# Substitutions at an antibody interface with an OmpR/PhoB-type domain

The target is an OmpR/PhoB-type domain-containing protein from Vibrio, and the sequence used here may be one domain of a longer protein. Domains of this family are typically the DNA-binding parts of bacterial response regulators. The binder is an antibody Fv, a heavy chain (H:) paired with a light chain (L:), and it sits across two helices of the target and the strands and loops beside them.

Target sequence: MNNEIYLGDLTLDTETRNITNKQGNKIHLRPHLFAVLCLLLENPGQPVPRKDIVSVCWDNQPMPTQALTNVVYYLRNVFIRLRVSNIKIVTIPRYGYTLFIIPNTDERDRLASEKHPKASTQQLSSAHSGE

Starting binder: VH: EVQLQQSGPELVKPGASVKMSCKASGYNLEPSIQHWVKQKPGQGLEWIGYIFALLGAIKYNEKFKGKATLTSDKSSSTAYMELSSLTSEDSAVYYCARGSTMDYWGQGTLVTVSA VL: DIVMTQSPATLSVTPGDRVSLSCRASQSVSKYLHWYRQKSHESPRLLIKYISLRESGIPSRFSGSGSGSDFTLSINSVEPEDVGVYYCQNTYSDSLTFGSGTKLEIK

Backbone model:
């Protein structure tokens, strides 16, 4: 059974909602945090509107004014705590959020030679491969 | 590669129920949105609802509440739709589609309701 | 429900023509407007999302524009493989709705 999602050097376990780095350090994500992260992962490098995230994750119910903003803030902190710098969630003003997975230098060179739109439009910086 | 493989055509009698399947491969079903869409022969597209199994979220078009029931099975990576109390108005092709913007579609399941 | 009205119902064109397909919503759908093409005997395929964002693998001759309640799908130079029915879709409301479709034919 495939319960795992790979996000750069991180492994997400859909059964436990744990996010684990290459060194084995784990952080458990509450359901809304995990759900928001998974929705952003559907199309890396592409903006996801705020309404689409809220509609699915909060079922259009009344919610605290900053609920999604707070979730994104927490997710960014999770990446810092797991010492991962090649994964970024970027705020797109008055629109929503984009998740970027930044390949290392060798991967950037390979991806730049390919005409695959999703890979070629990502914001570039060195990716970590902690083993 | 992302693929959605739907179950084969169904020939059913009025008043019966039918349950069709949509097997997902190349992605994780539970944290992805699964939509269902109806298309009568020679006609347009009508949204039925979606399931987001990770949060147990299910949403129906009001027209299909009581008609359609959406479920999924994590172990088989399969989404299901059951249609109840079938009438000739339910004769259509039914599609499953993945994602917030329906970026991948199954091949469709033909349901024919005939006495 | 938000009614999505497409025009024309059928459009017959010559390869190389520039064409525009209209989609009008009965009320504003903001930016939550998407376009699909369905070729004969095939499933729909996403072309354009959120008015103007082209899906991966869609040729650059396809573009989308508009705002609020009035939207246009443009094909800069129609090719024979573009034959099919084009649908717009609203995801602004809780009940997602599709337009009636525009059939594109080659003459």
């Amino acid at each position: 059974m495939n319960n795992e999602i790979y996000l750069g050097d991180l492994t997400l376990d859909t059964e436990t909602r744990n996010i684990t780095n290459k060194q084995g350090n784990k952080i458990h994500l509450r359901p809304h945090l995990f759900a928001v992260l998974c929705l952003l992962l559907e199309n890396p490098g592409q903006p996801v509107p705020r309404k689409d995230i809220v509609s699915v994750c909060w079922d259009n119910q009344p919610m605290p004014t900053q609920a999604l903003t707070n979730v994104v803030y927490y997710l960014r902190n999770v990446f810092i705590r797991l010492r991962v710098s090649n994964i970024k969630i970027v705020t797109i003003p008055r629109y929503g959020y984009t998740l970027f997975i930044i390949p290392n230098t060798d991967e950037r060179d390979r991806l730049a030679s390919e005409k695959h739109p999703k890979a070629s439009t990502q914001q570039l910086s060195s990716a970590h491969s902690g083993e | 590669e992302v693929q959605l493989q739907q179950s084969g055509p169904e020939l059913v009698k009025p008043g019966a129920s039918v349950k069709m399947s949509c097997k997902a491969s190349g992605y994780n079903l539970e944290p992805s949105i699964q939509h269902w869409v109806k298309q009568k022969p020679g006609q347009g597209l009508e949204w039925i609802g979606y399931i987001f199994a990770l949060l147990g979220a299910i949403k129906y078009n009001e027209k299909f509440k009581g008609k359609a029931t959406l479920t999924s099975d994590k172990s088989s990576s399969t989404a299901y739709m059951e249609l109840s109390s079938l009438t000739s108005e339910d004769s259509a092709v039914y599609y499953c589609a993945r994602g917030s913007t329906m970026d991948y579609w199954g091949q469709g399941t033909l349901v024919t309701v005939s006495a | 429900d938000i009614v999505m009205t497409q025009s024309p119902a059928t459009l017959s064109v010559t390869p190389g023509d520039r064409v525009s397909l209209s989609c009008r919503a009965s009320q504003s759908v903001s930016k939550y407007l998407h376009w699909y093409r369905q070729k004969s005997h095939e499933s729909p395929r996403l072309l354009i999302k959120y008015i103007s964002l082209r899906e991966s693998g869609i040729p650059s001759r396809f573009s989308g524009s508009g705002s609020g309640s009035d939207f246009t799908l443009s094909i800069n130079s129609v090719e024979p493989e573009d034959v099919g029915v084009y649908y717009c879709q609203n995801t602004y409301s809780d009940s997602l709705t599709f337009g009636s479709g525009t059939k594109l034919e080659i003459k």

Numbering runs sequentially along each chain as shown. Residues without a prefix belong to the target. Every structure and every binding outcome below is computed by a structure prediction model; nothing was measured at the bench.

In the starting model, the heavy chain covers the helix from P31 to E42, the helix from K51 to C57, and the strand residue I5. H:I33, H:F52, H:L54 and H:L55 supply most of its nonpolar contacts. The light chain lies over P49, K51 and D52, with L:Y50 hydrogen-bonded to D52. Each candidate below alters the running best, which at first is this starting binder.

## The helix-facing loops and the light-chain edge

The first candidate carries H:P31→V in CDR-H1 and H:F52→Y in CDR-H2. The pair is computed to be unfavorable, and the running best stands. H:P31 had packed against T14 and C38, and H:F52 against A35, L39 and V56; the model places neither replacement with confidence. Tyrosine may bring an unwelcome hydroxyl to a nonpolar pocket, but the two effects cannot be separated.

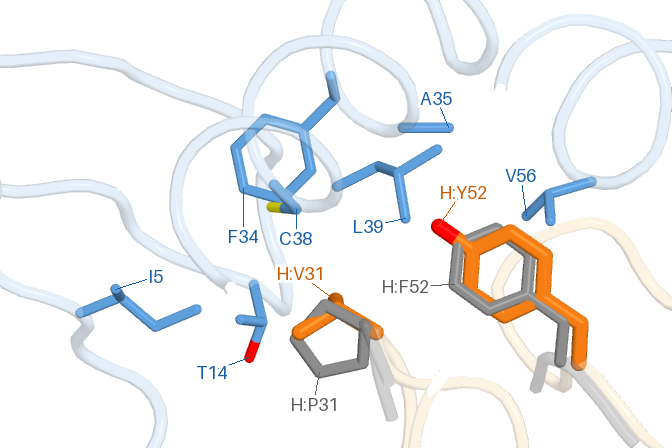
Close-up of H:P31→V and H:F52→Y near T14, A35, C38, L39 and V56, with old side chains in gray, new ones in orange and target residues in blue. Each close-up shows one of several predicted models, with close polar atoms joined by dashes; some don't hold up in repeat predictions, and the text doesn't count them.

The next candidate combines H:D103→Q in CDR-H3 with L:Y32→K in CDR-L1. The modelled interface deteriorates, so neither substitution is kept. H:D103 had made only marginal contact with N43, whereas L:Y32 had packed on P49 and K51. Neither new side chain is confidently positioned. A plausible reason is that lysine gives up the aromatic ring and sets a second positive charge near K51.

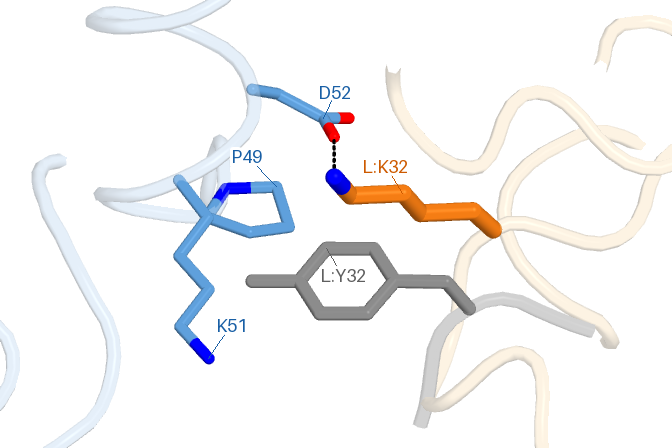
Close-up of L:Y32→K with target residues P49, K51 and D52.

## The outer edge of CDR-H2

A single substitution follows, H:A57→K. This candidate is expected to be a stronger binder and becomes the running best. The alanine had lightly touched V56. The lysine packs on D59, forms a salt bridge with it and hydrogen-bonds to the backbone of S55, while the whole pose shifts. Pairing a positive side chain with the acidic D59 probably accounts for the gain.

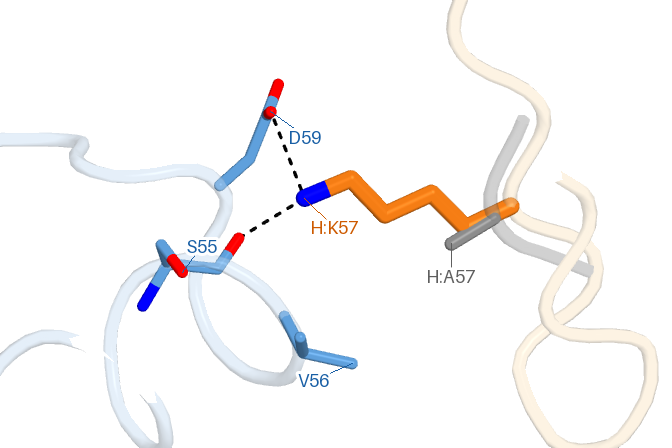
Close-up of H:A57→K with target residues S55, V56 and D59.

The same position is changed again, H:K57→D. The modelled interface deteriorates severely, and H:K57 stays. The contacts with S55 and D59 are no longer confidently modelled. The likely cause is charge: aspartate would face D59 with a like charge where lysine had an opposite one.

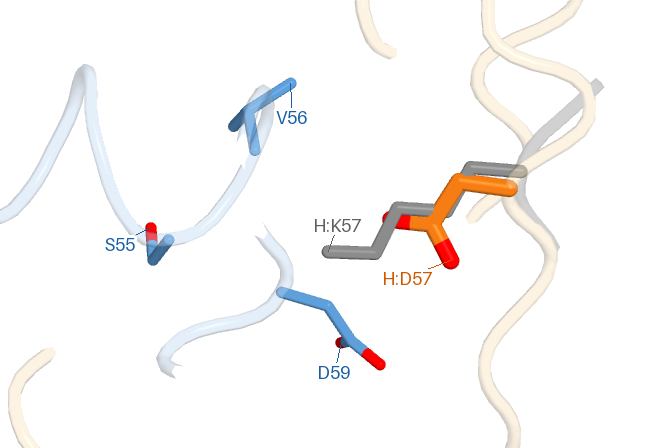
Close-up of H:K57→D, laid onto the earlier design's pose, with target residues S55, V56 and D59.

## The tip of CDR-H1 and the CDR-L2 contact

In CDR-H1, H:E30→T leaves the computed binding essentially unchanged, and the running best keeps its glutamate. H:E30 had skimmed T14; H:T30 packs on I5 and L41 in a shifted pose. H:N28 gains contacts with Y6 and H:S32 a hydrogen bond to E42, but H:N28 loses T14 and H:I33 loses L39. These gains and losses may roughly cancel.

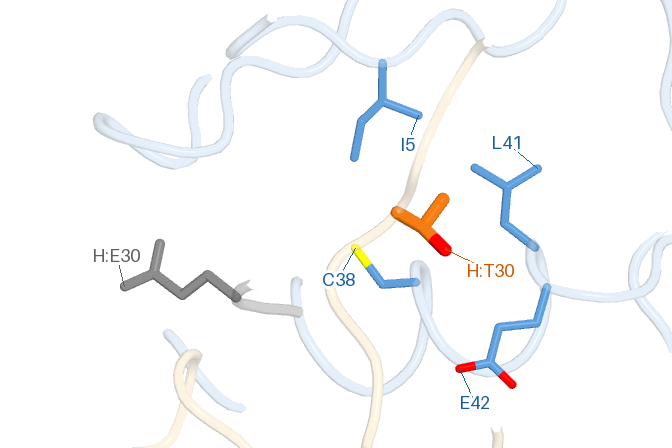
Close-up of H:E30→T, with the old binder laid onto the new pose, near target residues I5, C38, L41 and E42.

On the light chain, L:Y50→F in CDR-L2 is computed to be highly unfavorable and is not carried forward. L:Y50 had packed on P49 and hydrogen-bonded to D52, and the phenylalanine has no confident placement. Since the two side chains differ only by a hydroxyl, the loss of that polar group is the probable cause.

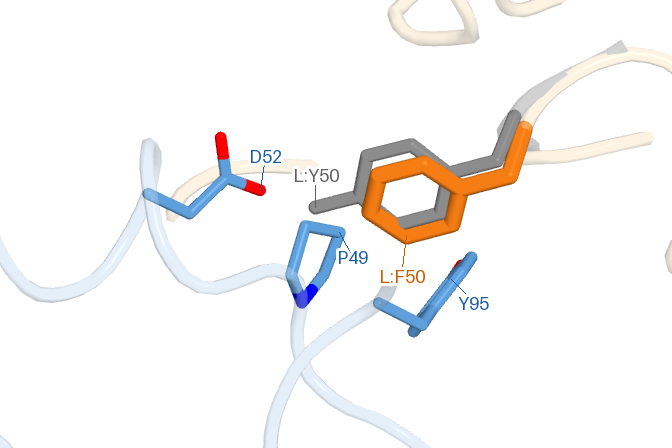
Close-up of L:Y50→F, laid onto the earlier design's pose, with target residues P49, D52 and Y95.

L:Y50→R tests the same site with a long, charged side chain. The prediction barely moves, and the tyrosine is retained. Arginine still packs on P49 but exchanges the hydrogen bond to D52 for one to the backbone of P47, with a shift in pose. Set beside the phenylalanine result, this suggests that the position needs a hydrogen-bonding side chain rather than tyrosine itself.

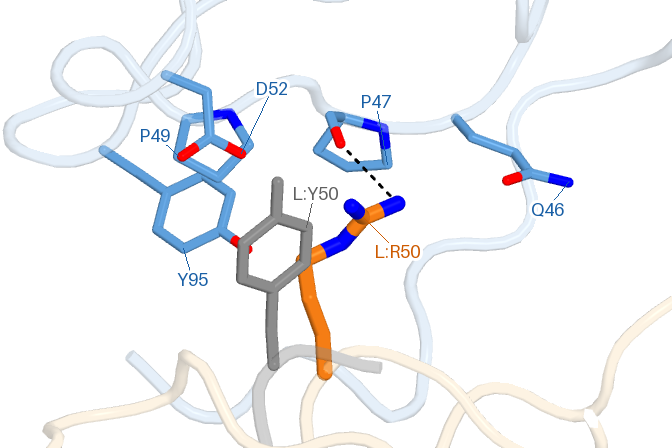
Close-up of L:Y50→R with target residues Q46, P47, P49, D52 and Y95.

## The nonpolar contacts of CDR-H1 and CDR-H2

The next candidate joins H:I33→F in CDR-H1 to L:Y92→F in CDR-L3. It is expected to be a weaker binder, and both original residues remain. H:I33 had packed on L39 and V56; H:F33 keeps only L39. L:F92 retains its backbone hydrogen bond to K51 but loses its packing there. Contacts from H:F52 to A35 and from H:L55 to P31 also disappear. The larger ring at H:33 may disturb its neighbors, though the pairing leaves this open.

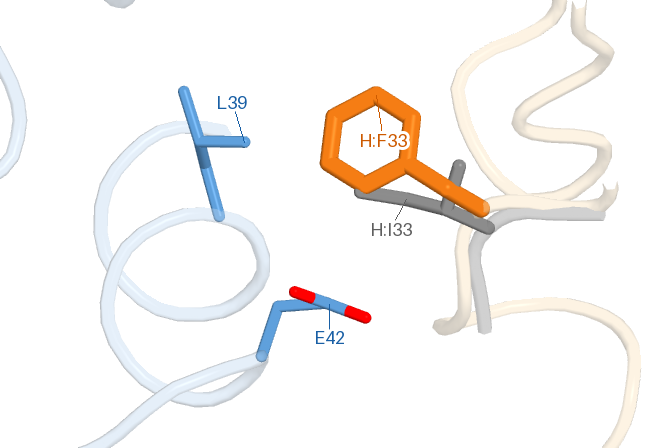
Close-up of H:I33→F, with the old binder laid onto the new pose, near target residues L39 and E42.

H:N28→L and H:S32→Y, both in CDR-H1, are then introduced together. The modelled interface deteriorates markedly, and the running best is unchanged. H:N28 had packed on I5 and T14, and H:S32 had sat close to E42; neither replacement is placed with confidence. Both new side chains are larger, so crowding is a reasonable suspicion, but the fault cannot be assigned to either.

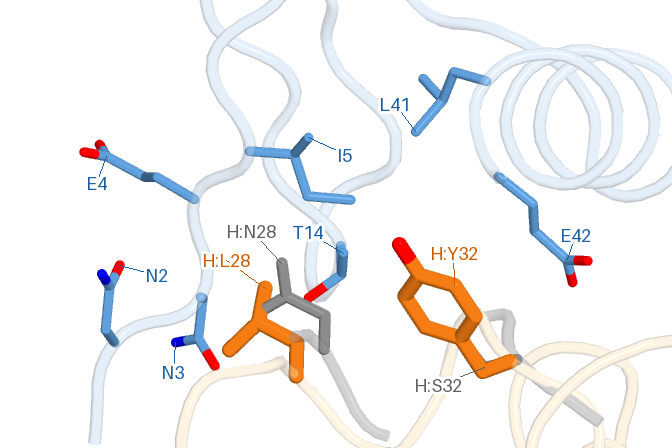
Close-up of H:N28→L and H:S32→Y near target residues I5, T14, L41 and E42.

In CDR-H2, H:F52→V is computed to be strongly unfavorable, so the phenylalanine stays. It had packed on A35, L39 and V56, bridging the two helices, and the model finds no dependable position for the valine. Valine is nonpolar too, which points to lost size and aromatic surface as the likely problem.

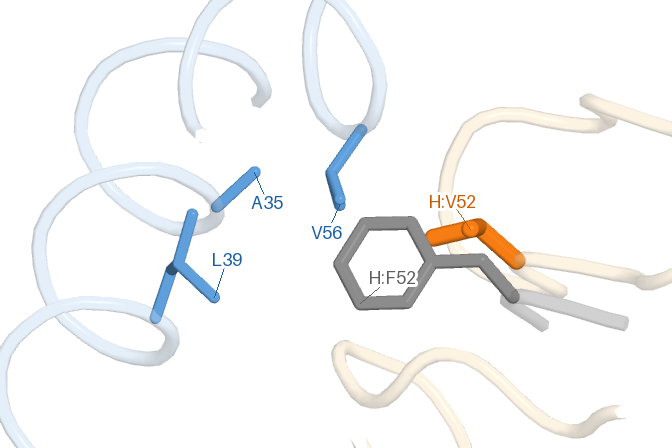
Close-up of H:F52→V with target residues A35, L39 and V56.

H:N28→V returns to CDR-H1 as a lone substitution. The modelled interface improves by a large margin, and H:V28 enters the running best. The asparagine had packed on I5 and T14; the valine keeps both and adds N2. A nonpolar side chain probably suits the surface of I5 better than a polar amide.

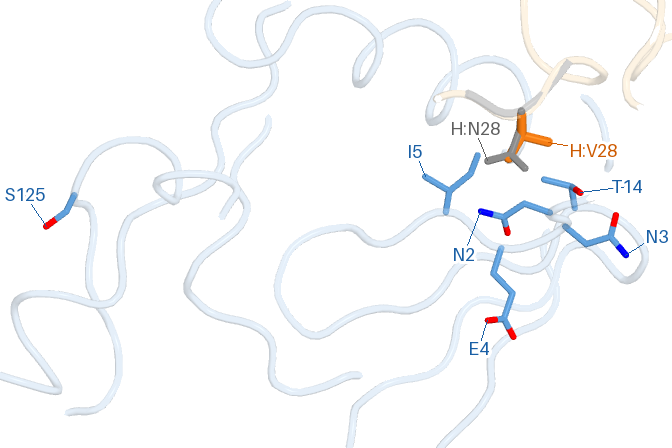
Close-up of H:N28→V with target residues N2, I5 and T14.

## CDR-L1 and the center of CDR-H1

The light chain next receives L:Y32→T in CDR-L1 and L:D94→E in CDR-L3. This candidate is expected to be a weaker binder and is set aside. L:Y32 had packed on P49 and K51, while L:T32 only grazes D52. Position L:94 has no steady target contact before or after. On the heavy chain, H:I33 and H:F52 lose L39, and H:K57 loses its salt bridge with D59. The missing aromatic surface at L:32 is the likelier cause, though not an isolated one.

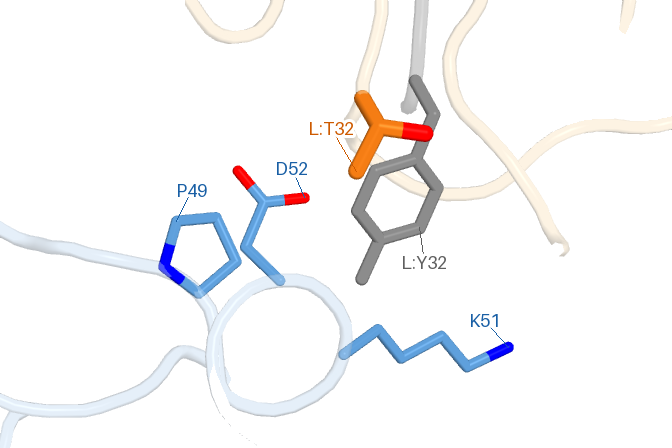
Close-up of L:Y32→T with target residues P49, K51 and D52.

H:I33→L and L:Y32→F come next. The pair is computed to be favorable, and both substitutions join the running best. H:L33 keeps V56 but gives up L39; L:F32 packs on P49 and K51 just as the tyrosine did. Phenylalanine preserves the aromatic ring, which may be why the change is tolerated, but the contacts do not explain the improvement or show which substitution brings it.

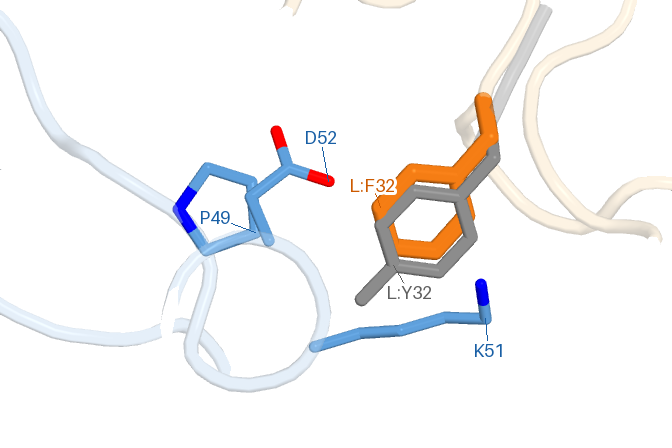
Close-up of L:Y32→F with target residues P49, K51 and D52.

Another pair combines H:P31→F in CDR-H1 with H:Y50→D in CDR-H2. The predicted interface suffers a large loss, and neither is adopted. H:P31 had packed on T14 and C38, and H:Y50 had lightly touched S55 and V56; neither new side chain has a reliable position. Phenylalanine may be too bulky at H:31, but the aspartate could equally be responsible.

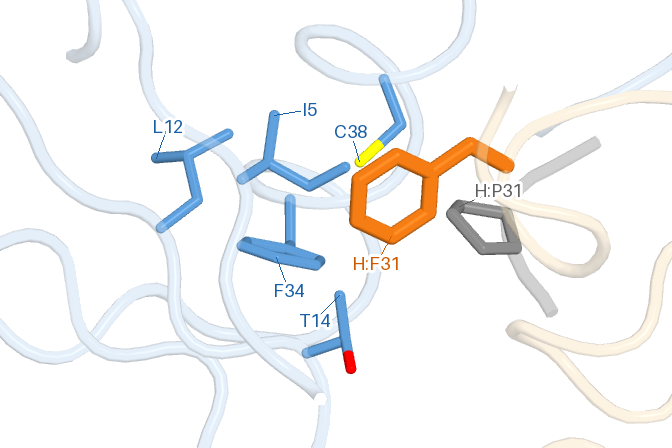
Close-up of H:P31→F with target residues I5, T14, F34 and C38.

H:V28→P is then tried alone. It is expected to be a much weaker binder, and the valine remains. The proline still packs on I5 and T14, so the contacts at this position do not explain the drop. Elsewhere, the shifted pose costs H:S32 its hydrogen bond and H:R98 its salt bridge with E42, despite a new hydrogen bond from H:S100 to E42. Proline's rigid backbone may force this rearrangement.

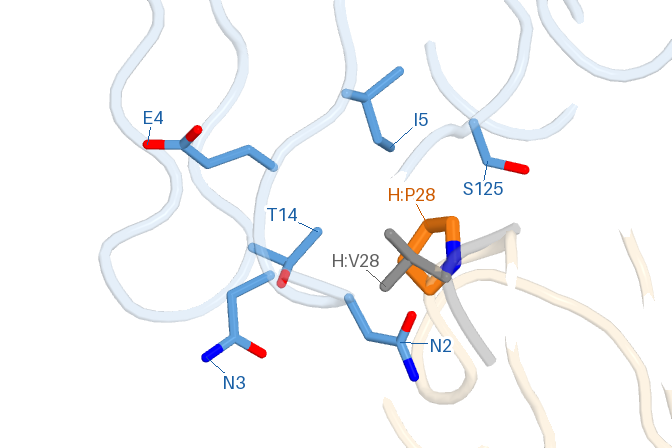
Close-up of H:V28→P with target residues N2, I5 and T14.

## CDR-H3 and CDR-L1 over the second helix

H:S100→L in CDR-H3 is paired with L:S30→D in CDR-L1. The modelled interface improves, and both changes are carried forward. H:S100 had sat at the margin of E42 and D52, while H:L100 packs on D52. Position L:30 has no steady target contact with either residue. The larger leucine may simply cover more of the target, but the pair does not prove that it earns the gain.

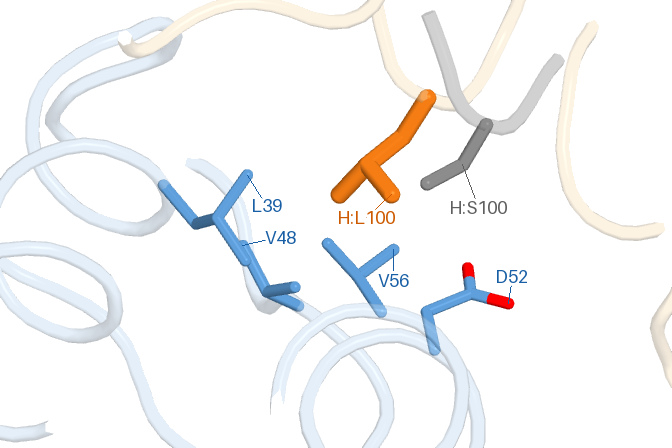
Close-up of H:S100→L with target residues L39, V48, D52 and V56.

H:L100→T and L:K31→N form the next pair. The computed binding is about level, so the running best keeps its leucine and lysine. H:T100 still packs on D52 and hydrogen-bonds to E42 through both side chain and backbone. L:N31 exchanges packing on P49 and Y95 for a hydrogen bond to Y95. Meanwhile H:S32 and H:R98 lose contacts with E42, so new polar contacts may be offsetting lost ones.

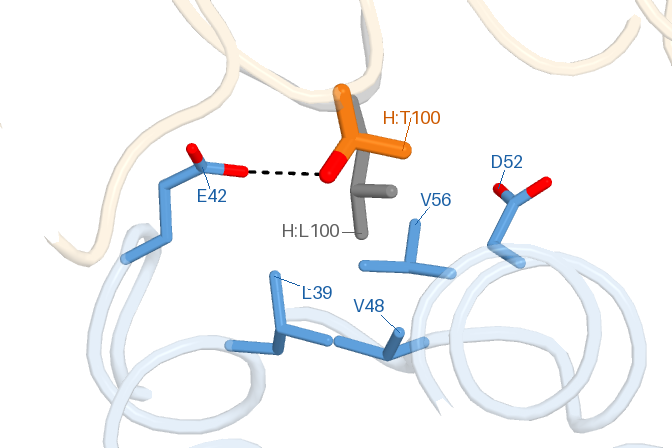
Close-up of H:L100→T with target residues E42, V48, D52 and V56.

The overall best is therefore the candidate with H:V28, H:L33, H:K57, H:L100, L:D30 and L:F32. It is predicted to bind far better than the starting design, and its modelled interface is confident.

Best design: VH: EVQLQQSGPELVKPGASVKMSCKASGYVLEPSLQHWVKQKPGQGLEWIGYIFALLGKIKYNEKFKGKATLTSDKSSSTAYMELSSLTSEDSAVYYCARGLTMDYWGQGTLVTVSA VL: DIVMTQSPATLSVTPGDRVSLSCRASQSVDKFLHWYRQKSHESPRLLIKYISLRESGIPSRFSGSGSGSDFTLSINSVEPEDVGVYYCQNTYSDSLTFGSGTKLEIK

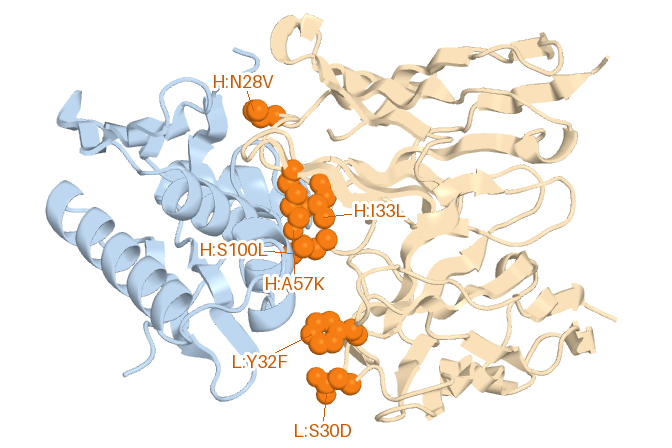
The whole final complex, with the target in pale blue, the binder in pale orange and the side chains that differ from the start as orange spheres.

## What this target wants from a binder

The predictions favor a nonpolar heavy-chain core over the two helices, with polar contacts around it. H:52 calls for a large aromatic: phenylalanine holds A35, L39 and V56, valine fails badly, and tyrosine was seen only in a losing pair. H:33 appears to suit an aliphatic side chain, though leucine and phenylalanine there were each tested alongside another change. H:28 favors valine beside I5 over asparagine, and proline is best avoided; leucine remains unresolved. Proline at H:31 is the safe choice, since valine and phenylalanine appeared only in losing pairs.

At the rim, H:57 wants a positive charge facing D59 and should not carry a negative one. L:50 needs a side chain that can hydrogen-bond, with tyrosine and arginine about equal and phenylalanine poor. L:32 seems to want an aromatic ring over P49 and K51, while lysine and threonine arrived in losing pairs. H:30 tolerates glutamate or threonine, and H:100 appears to accept leucine or threonine. H:L54, H:L55 and the H:R98 salt bridge with E42 also belong to the final interface, but no substitution tested them, so their importance is inferred from contacts alone.